The target is hydrogenase maturation factor HypA from Mobiluncus: MHELALARSIFRIADRAAAGRAVSTIYLDVGVLRQVVPDALDFAWGCMSRQSENLARSKLRINLVSAVITCEECGADTPIDDNLIFACATCNSTRYHVKTGEEFILTEMDVS

The starting binder is an antibody Fv, its heavy (HC) and light (LC) chains each numbered sequentially: VH: EVTLKESGPALVKPTQTLTLTCTFSGFSLKTTPVGVGWIRQPPGKALEWLANIDYKDKKRYNPSLKNRLTISKDTSKNQVVLTMTNMDPVDTATYYCARMLGFIIYVWGQGTMVTVSS VL: DIQMTQSPSSLSASVGDRVTITCLASEDLEGLLAWYQQKPGKAPKLLIYAGVFFMSGVPSRFSGSGSGTDYTLTISSLQPEDFATYYCQQAYDEHVTFGGGTKVEIK

Folding the sequences together gives this model.
């Protein structure tokens, strides 16, 4: 399961970073193009986090980052919504790079 | 936004002590489970980790340089200070401070070039 | 301390080529490995860590793989802006160590 593998990776980093303090919240920036299901990740975290006394009561705070592309032809930014059309809204070019929406970052943690 | 900036002398004479200050913003080294580390890079050469200090004041040093390094923090000023004694021309490098989570280096400062020469 | 052996030390490739950089650790890292890109005159930038974490703006042509002691960074279709030196870093042990670097030059 994709989300279980992600939860395992979060666990490895968080457990080391906690350094013996109990963690309350783990903050993630997750791009929508990563195709992560937040409820599935929360469930996988509940299973994984119980393996550490310091993480057992922690919760994920998932900030979904919307997708934006930058046109290689005209430089305009285009938000990518539900219909997933990857073309510049200004000039219709399909030459683009993704500005946001592909990240997966553990940004910070709160300890109690 | 997390930022870090190194400050200190650009030129140091052999045998002198180097003191570098890292001033950072966008996070706290008091309550956030992160660390600040120092990494150096001689011109045209690989990266070398020097030391780090975490939010619990745990200090870690490169074993080959341990007797020359001291790291400390001032959480009220958002600063981390590195002191390196008995400088030698081989210590000429760009010195970076960086934000760490566990032992992963997330955000790097711009670096400061330190030249050690007579 | 954990020794990191990075290869090749340098390479030249054409735009569009698939590029592979290898990092071998002297001990099992349990996946705790990071990749950095450094362009001339600039600080290193974190690209990928622990195989699944990607920083903002990292192009999809970059991927990290591997486990245990063997790790690989792949650039699926090399672009002119990928000219840089790449470093691996083990984040398993508290005595942080880096690979020796791989300089990538575009033909």
């Amino acid at each position: 399961m994709h989300e279980l593998a992600l939860a395992r990776s979060i666990f490895r980093i968080a457990d080391r970073a906690a350094a013996g303090r109990a963690v309350s919240t783990i903050y993630l920036d997750v791009g929508v193009l990563r195709q992560v299901v937040p409820d599935a990740l929360d469930f996988a975290w509940g299973c994984m986090s119980r393996q550490s006394e310091n993480l057992a009561r922690s919760k994920l705070r998932i900030n979904l980052v919307s997708a934006v592309i930058t046109c290689e032809e005209c430089g305009a930014d285009t938000p990518i919504d539900d219909n997933l059309i990857f073309a510049c809204a200004t000039c219709n070019s399909t030459r683009y790079h993704v500005k946001t929406g592909e990240e997966f970052i553990l940004t910070e943690m709160d300890v109690s | 936004e997390v930022t870090l900036k190194e400050s200190g002398p650009a030129l140091v004479k052999p045998t002198q002590t180097l003191t570098l200050t890292c001033t950072f913003s966008g996070f706290s080294l008091k309550t956030t489970p992160v660390g600040v580390g120092w990494i150096r890079q001689p011109p045209g050469k690989a990266l070398e980790w020097l030391a780090n200090i975490d939010y619990k004041d745990k200090k870690r040093y490169n074993p080959s340089l341990k007797n020359r390094l001291t790291i400390s923090k001032d959480t009220s000023k958002n600063q981390v200070v590195l002191t390196m004694t008995n400088m030698d021309p081989v210590d000429t490098a760009t010195y970076y401070c960086a934000r760490m989570l566990g032992f992963i280096i997330y955000v790097w400062g711009q670096g400061t070039m330190v030249t050690v020469s007579s | 301390d954990i020794q990191m052996t990075q290869s090749p030390s340098s390479l030249s490739a054409s735009v569009g080529d698939r590029v592979t950089i290898t990092c071998l650790a002297s001990e099992d890292l349990e996946g705790l490995l990071a990749w950095y890109q450094q362009k001339p005159g600039k600080a290193p930038k974190l690209l990928i860590y622990a195989g699944v974490f990607f920083m903002s703006g990292v192009p999809s042509r970059f991927s990290g793989s591997g486990s245990g002691t063997d790790y690989t960074l792949t650039i699926s279709s090399l672009q002119p802006e990928d000219f840089a030196t790449y470093y691996c870093q083990q984040a398993y042990d508290e005595h942080v160590t880096f690979g020796g670097g791989t300089k990538v030059e575009i033909k």

All structures and binding changes here are computational predictions, unconfirmed by measurement.

Does LC S56D increase binding, decrease it or leave it unchanged? Predicted binding decreases, so the starting design remains the incumbent, the best so far. LC S56, in CDR-L2, hydrogen-bonds to target E103, whereas the mutant cannot be placed on the target with confidence. Aspartate would set a negative charge beside that glutamate and remove a hydrogen-bond donor, which probably explains the decline.

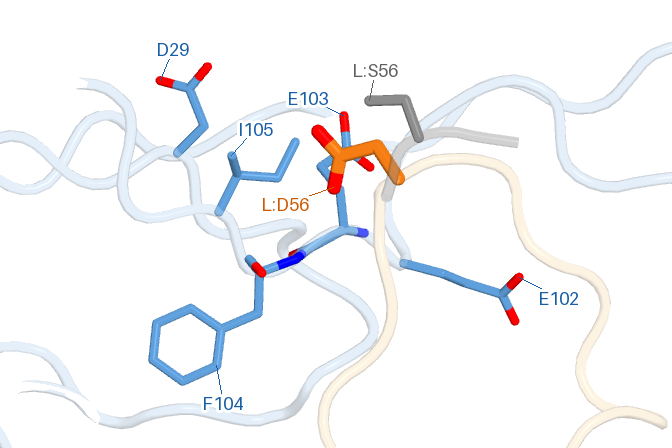
LC S56D is overlaid on the earlier pose near target E102, E103 and F104, with the old side chain gray, the new one orange and target residues blue. Each close-up shows one of several predicted models, with close polar atoms joined by dashes; only those that persist from model to model count as bonds in the text.

Would LC G31E be preferred over the incumbent for engaging the target? Yes, it is predicted to bind far better and becomes the incumbent. This CDR-L1 position only grazes target R12, before and after. Neighboring LC E30 gains packing against R12, while HC I104 loses its contact with target I13. An extra negative charge near the arginine plausibly helps, though these modest changes do not explain the size of the gain.

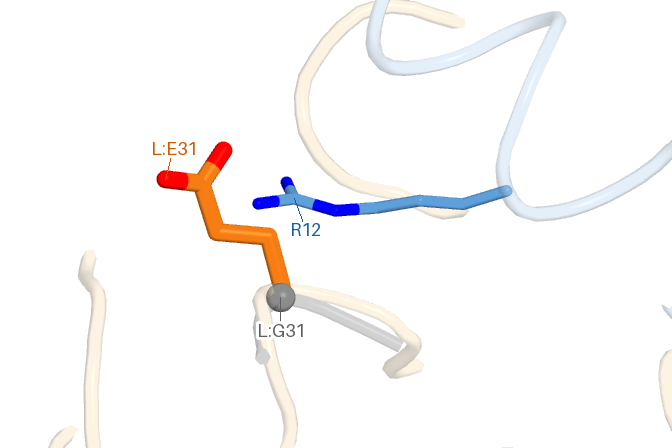
LC G31E is shown beside target R12.

Should you expect LC F53Y to boost binding? No, expect a large decline, leaving the incumbent in place. LC F53, in CDR-L2, nestles between S9, I10 and I13 on a target helix and F104 and I105 on a target strand. The mutant has no reliable pose, but a likely reason is that this mostly nonpolar pocket accommodates an added hydroxyl poorly.

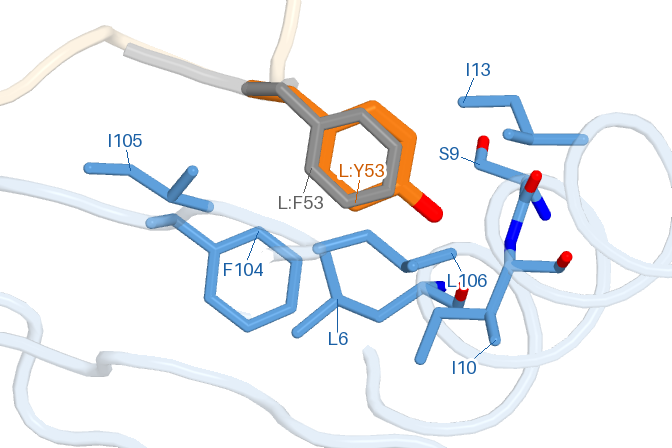
LC F53Y is overlaid on the earlier pose among target S9, I10, I13, F104 and I105.

Is binding increased, decreased or unchanged by LC Y49G? It is predicted to decrease sharply, and the mutation is dropped. Although a framework residue, LC Y49 rests against target I13 and hydrogen-bonds to the backbone of target L106. Glycine, with no side chain, does neither. HC I104 regains contact with I13, but LC E30 loses its packing on target R12, and LC V52 loses both its backbone hydrogen bond to target R34 and its packing on target F104. The tyrosine thus seems to steady the surrounding interface too.

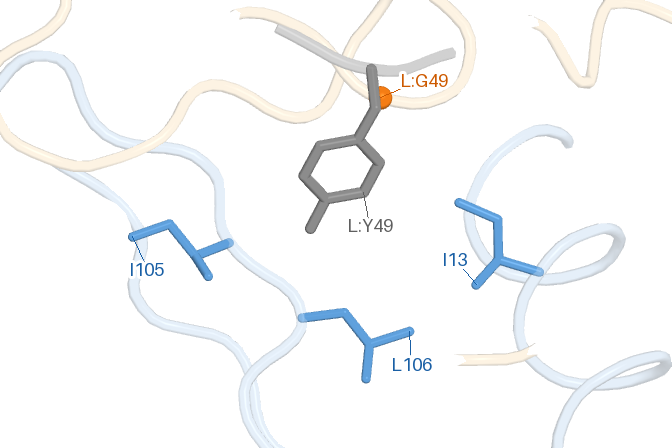
LC Y49G is shown with target I13, I105 and L106.

Would the HC K59N mutant be favored over the incumbent? Yes, it binds better in the prediction and takes over, carrying LC G31E with it. Neither residue at this CDR-H2 position makes a lasting contact with the target. Elsewhere, HC D54 gains a salt bridge to target R21, HC Y55 packs against target V111, and HC L101 against target E108. HC Y55 and K56 give up hydrogen bonds to the backbones of target A18 and A19, respectively, and LC E30 stops packing on target R12. The benefit appears indirect: removing a positive charge may leave HC D54 freer to pair with R21.

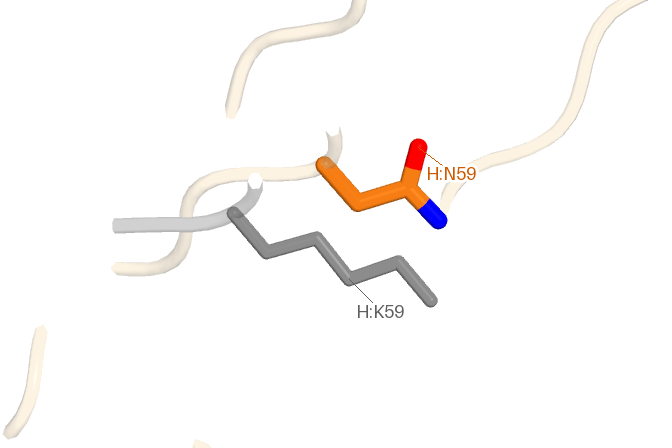
HC K59N is shown with no target residue near enough to draw.

Is a boost in binding likely from LC Y49F? No, a steep decline is predicted, and the incumbent stays. Phenylalanine keeps the ring that lies against target I13 but lacks the hydroxyl that bonds to the target L106 backbone. No dependable pose emerges, so the new contacts are unknown, but the result suggests that the ring alone is not enough.

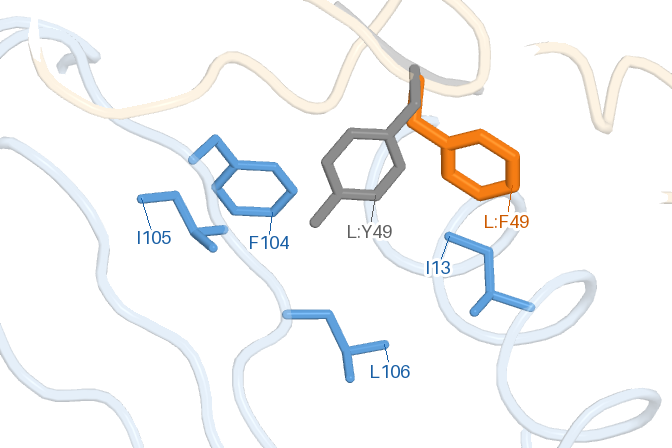
LC Y49F is shown with target I13, F104, I105 and L106.

Does HC Y106F raise binding, lower it or make no difference? It greatly lowers predicted binding and is discarded. HC Y106, in CDR-H3, packs against target I105 and hydrogen-bonds to the backbone of target L106. Phenylalanine holds no stable contact, and the pose shifts. Also lost are the HC D54 salt bridge to target R21, HC Y55 packing on target V111, and the HC R99 hydrogen bond to the target T107 backbone. The hydroxyl probably helps keep the heavy chain aligned with the target strand.

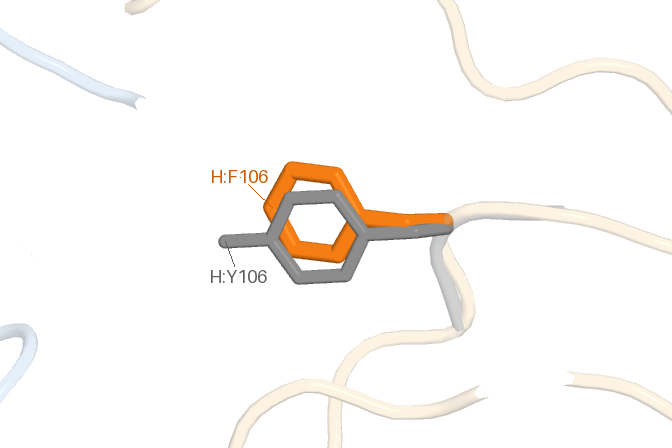
HC Y106F is shown with the old binder overlaid on the new pose and no target residue close enough to draw.

Would LC A50I be preferred for engaging the target? No, the incumbent is predicted to bind far better. LC A50, in CDR-L2, sets its methyl group against target I13, which LC Y49 and F53 also touch. The mutant cannot be positioned reliably, perhaps because a bulky, branched side chain does not fit so crowded a spot.

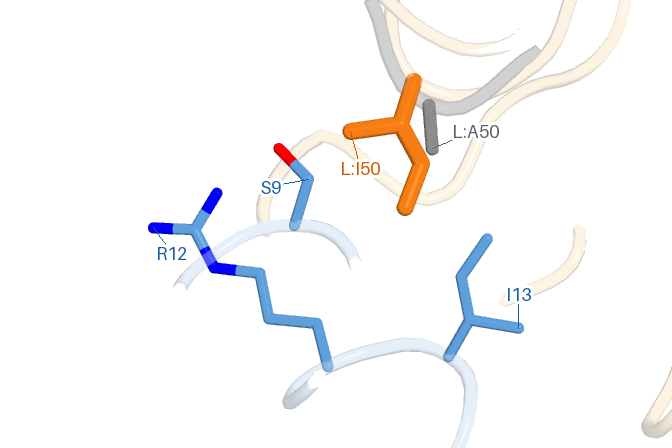
LC A50I is shown with target S9, R12 and I13.

Should you expect HC P33I to strengthen binding? Yes, a boost is predicted, and this mutant becomes the incumbent. HC P33, in CDR-H1, lies against target M109 and V111. Isoleucine keeps both contacts, reaches target A17 as well, and forms a backbone-to-backbone hydrogen bond with M109. Proline has no amide hydrogen to donate and restricts the backbone, so the gain may come from the new bond, the fuller nonpolar packing or both.

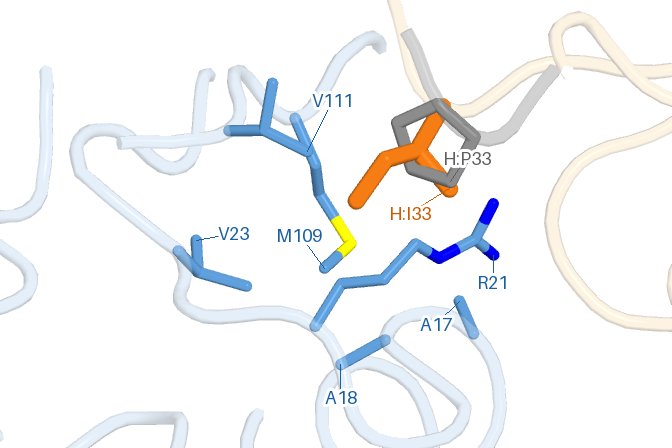
HC P33I is shown with target A17, M109 and V111.

With HC K59N and P33I now present, does LC F53Y increase binding, decrease it or leave it unchanged? Predicted binding again decreases greatly, and phenylalanine stays. Tyrosine keeps the packing against target S9, I10, I13, F104 and I105, and adds hydrogen bonds to S9 and to the backbones of S9 and I10. However, LC A50 loses contact with I13, and target R21 loses its salt bridge with HC D54 and its packing with HC Y55. The new bonds apparently do not repay the cost of burying the hydroxyl and making room for it.

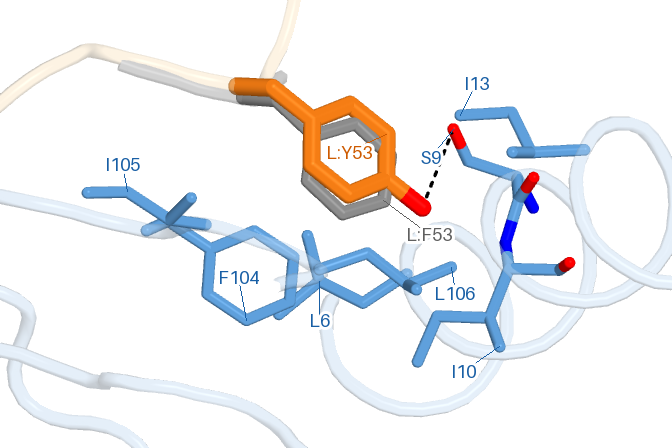
LC F53Y is shown among target S9, I10, I13, F104 and I105.

Would LC Y49E be chosen over the incumbent? No, the incumbent binds better in the prediction. Glutamate still packs against target I13 but lacks the tyrosine's hydrogen bond to the target L106 backbone. HC Y106 loses its own bond to that backbone, while LC A50 and V52 lose their packing on target I13 and F104, respectively. Glutamate's methylene groups may partly replace the ring, but its carboxylate cannot donate a hydrogen bond.

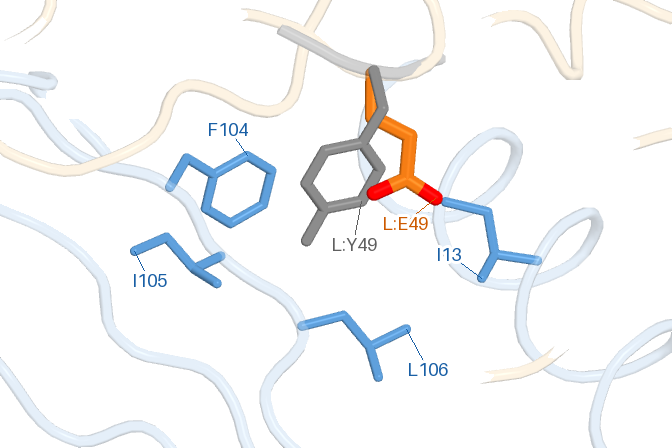
LC Y49E is shown near target I13, F104, I105 and L106.

Should LC Y49D be expected to boost binding? No, expect a large decline, so tyrosine is retained. Aspartate only brushes target I13 and makes no bond to target L106. HC Y106, LC A50 and LC V52 suffer the same losses as with glutamate, and new packing of HC L101 on target A17 and HC I104 on I13 does not compensate. Being shorter than glutamate, aspartate probably brings the same charge with less useful packing.

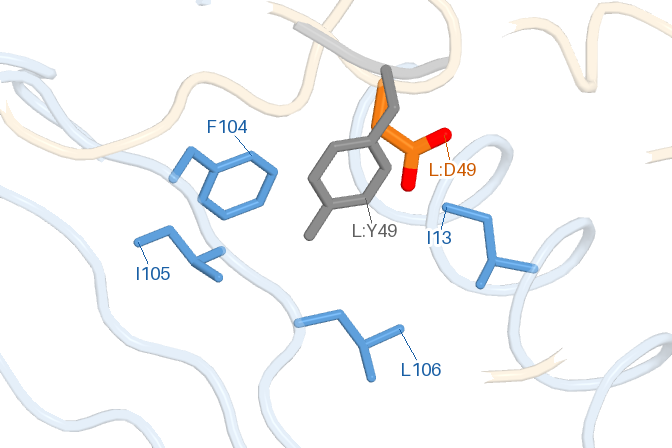
LC Y49D is shown beside target I13, F104, I105 and L106.

Is binding increased, decreased or unchanged by LC F54Y? It is essentially unchanged in the prediction, and the mutation is not kept. Both residues at this CDR-L2 position form a backbone-to-backbone hydrogen bond with target F104, and LC V52 picks up a contact with target S9. Because this position engages the target through its main chain, the added hydroxyl likely matters little.

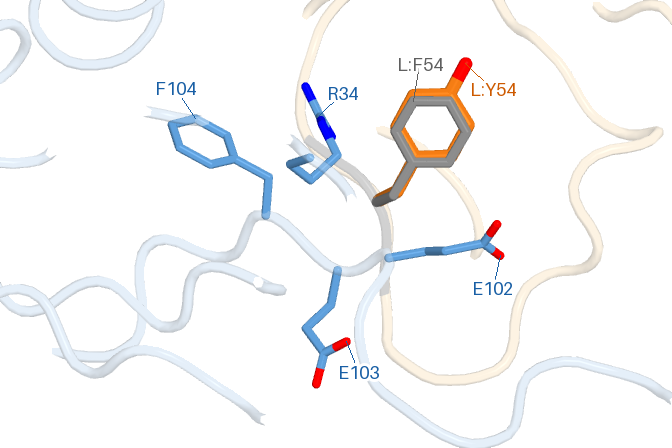
LC F54Y is shown with target R34, E102, E103 and F104.

Would the LC Y49M mutant be preferred over the incumbent? No, the incumbent has the better predicted binding. Methionine preserves packing against target I13 but cannot replace the hydrogen bond to target L106. HC I104 gains packing on I13 and HC Y106 on L106, while LC A50, V52 and F53 lose theirs on target I13, F104 and I105, respectively. As with glutamate, a flexible chain reaching I13 may soften the loss, although the contacts do not explain why phenylalanine costs more.

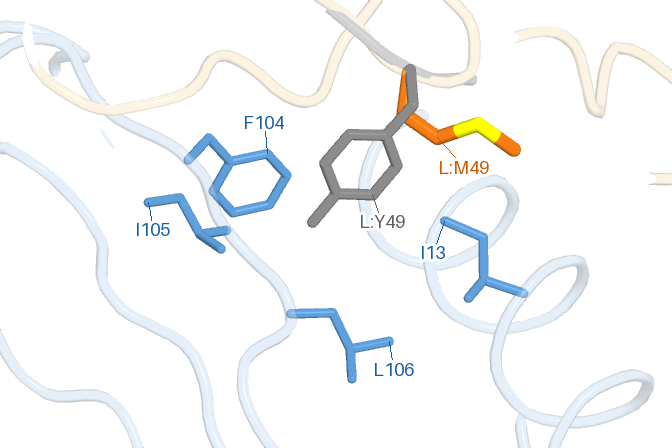
LC Y49M is shown with target I13, F104, I105 and L106.

Should you expect a boost from HC T32S? No, expect about the same binding, and the incumbent stands. HC T32, in CDR-H1, only skims target M109 and D110, whereas serine hydrogen-bonds to target E108. Such a bond may gain little if water can satisfy the same groups.

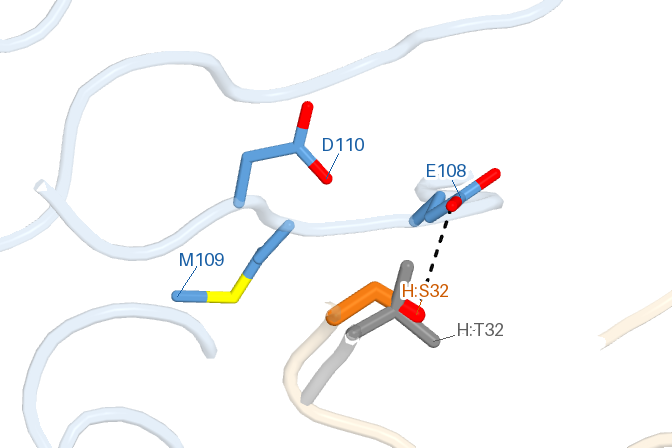
HC T32S is shown with target E108, M109 and D110.

The best design overall combines LC G31E, HC K59N and HC P33I, and is predicted to bind far better than the start, with a confidently modelled interface: VH: EVTLKESGPALVKPTQTLTLTCTFSGFSLKTTIVGVGWIRQPPGKALEWLANIDYKDKNRYNPSLKNRLTISKDTSKNQVVLTMTNMDPVDTATYYCARMLGFIIYVWGQGTMVTVSS VL: DIQMTQSPSSLSASVGDRVTITCLASEDLEELLAWYQQKPGKAPKLLIYAGVFFMSGVPSRFSGSGSGTDYTLTISSLQPEDFATYYCQQAYDEHVTFGGGTKVEIK

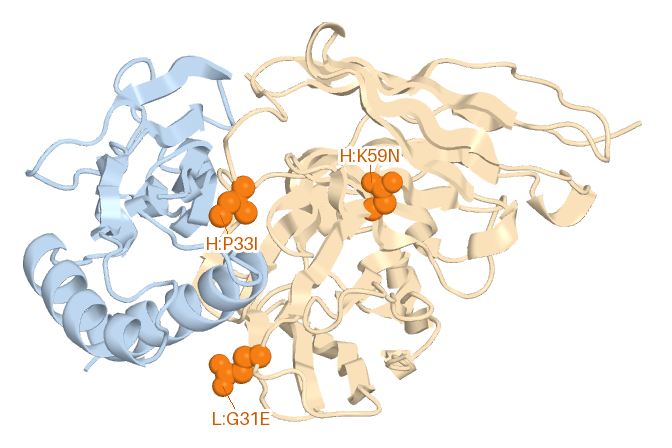
The whole final complex shows the target in pale blue, the binder in pale orange and the side chains that differ from the start as orange spheres.

What, then, does HypA want from a binder? The predictions favor close nonpolar packing between the target helix bearing I13 and the target strand at F104 to L106, with phenylalanine at LC 53 and a small alanine at LC 50. They favor tyrosines at LC 49 and HC 106, both hydrogen-bonded to the target L106 backbone. At HC 33 they prefer isoleucine, which covers target A17, M109 and V111 while its backbone pairs with M109.

Around this core, the predictions favor acids facing the target's arginines: in the final model, LC E31 forms a salt bridge with R12 and HC D54 with R21, the latter perhaps helped by a neutral asparagine at HC 59. LC 54 and HC 32 tolerate the conservative swaps tried. The predictions argue against an acid at LC 56 beside target E103, bulk at LC 50, a hydroxyl on the LC 53 ring, and replacing either tyrosine that bonds to target L106.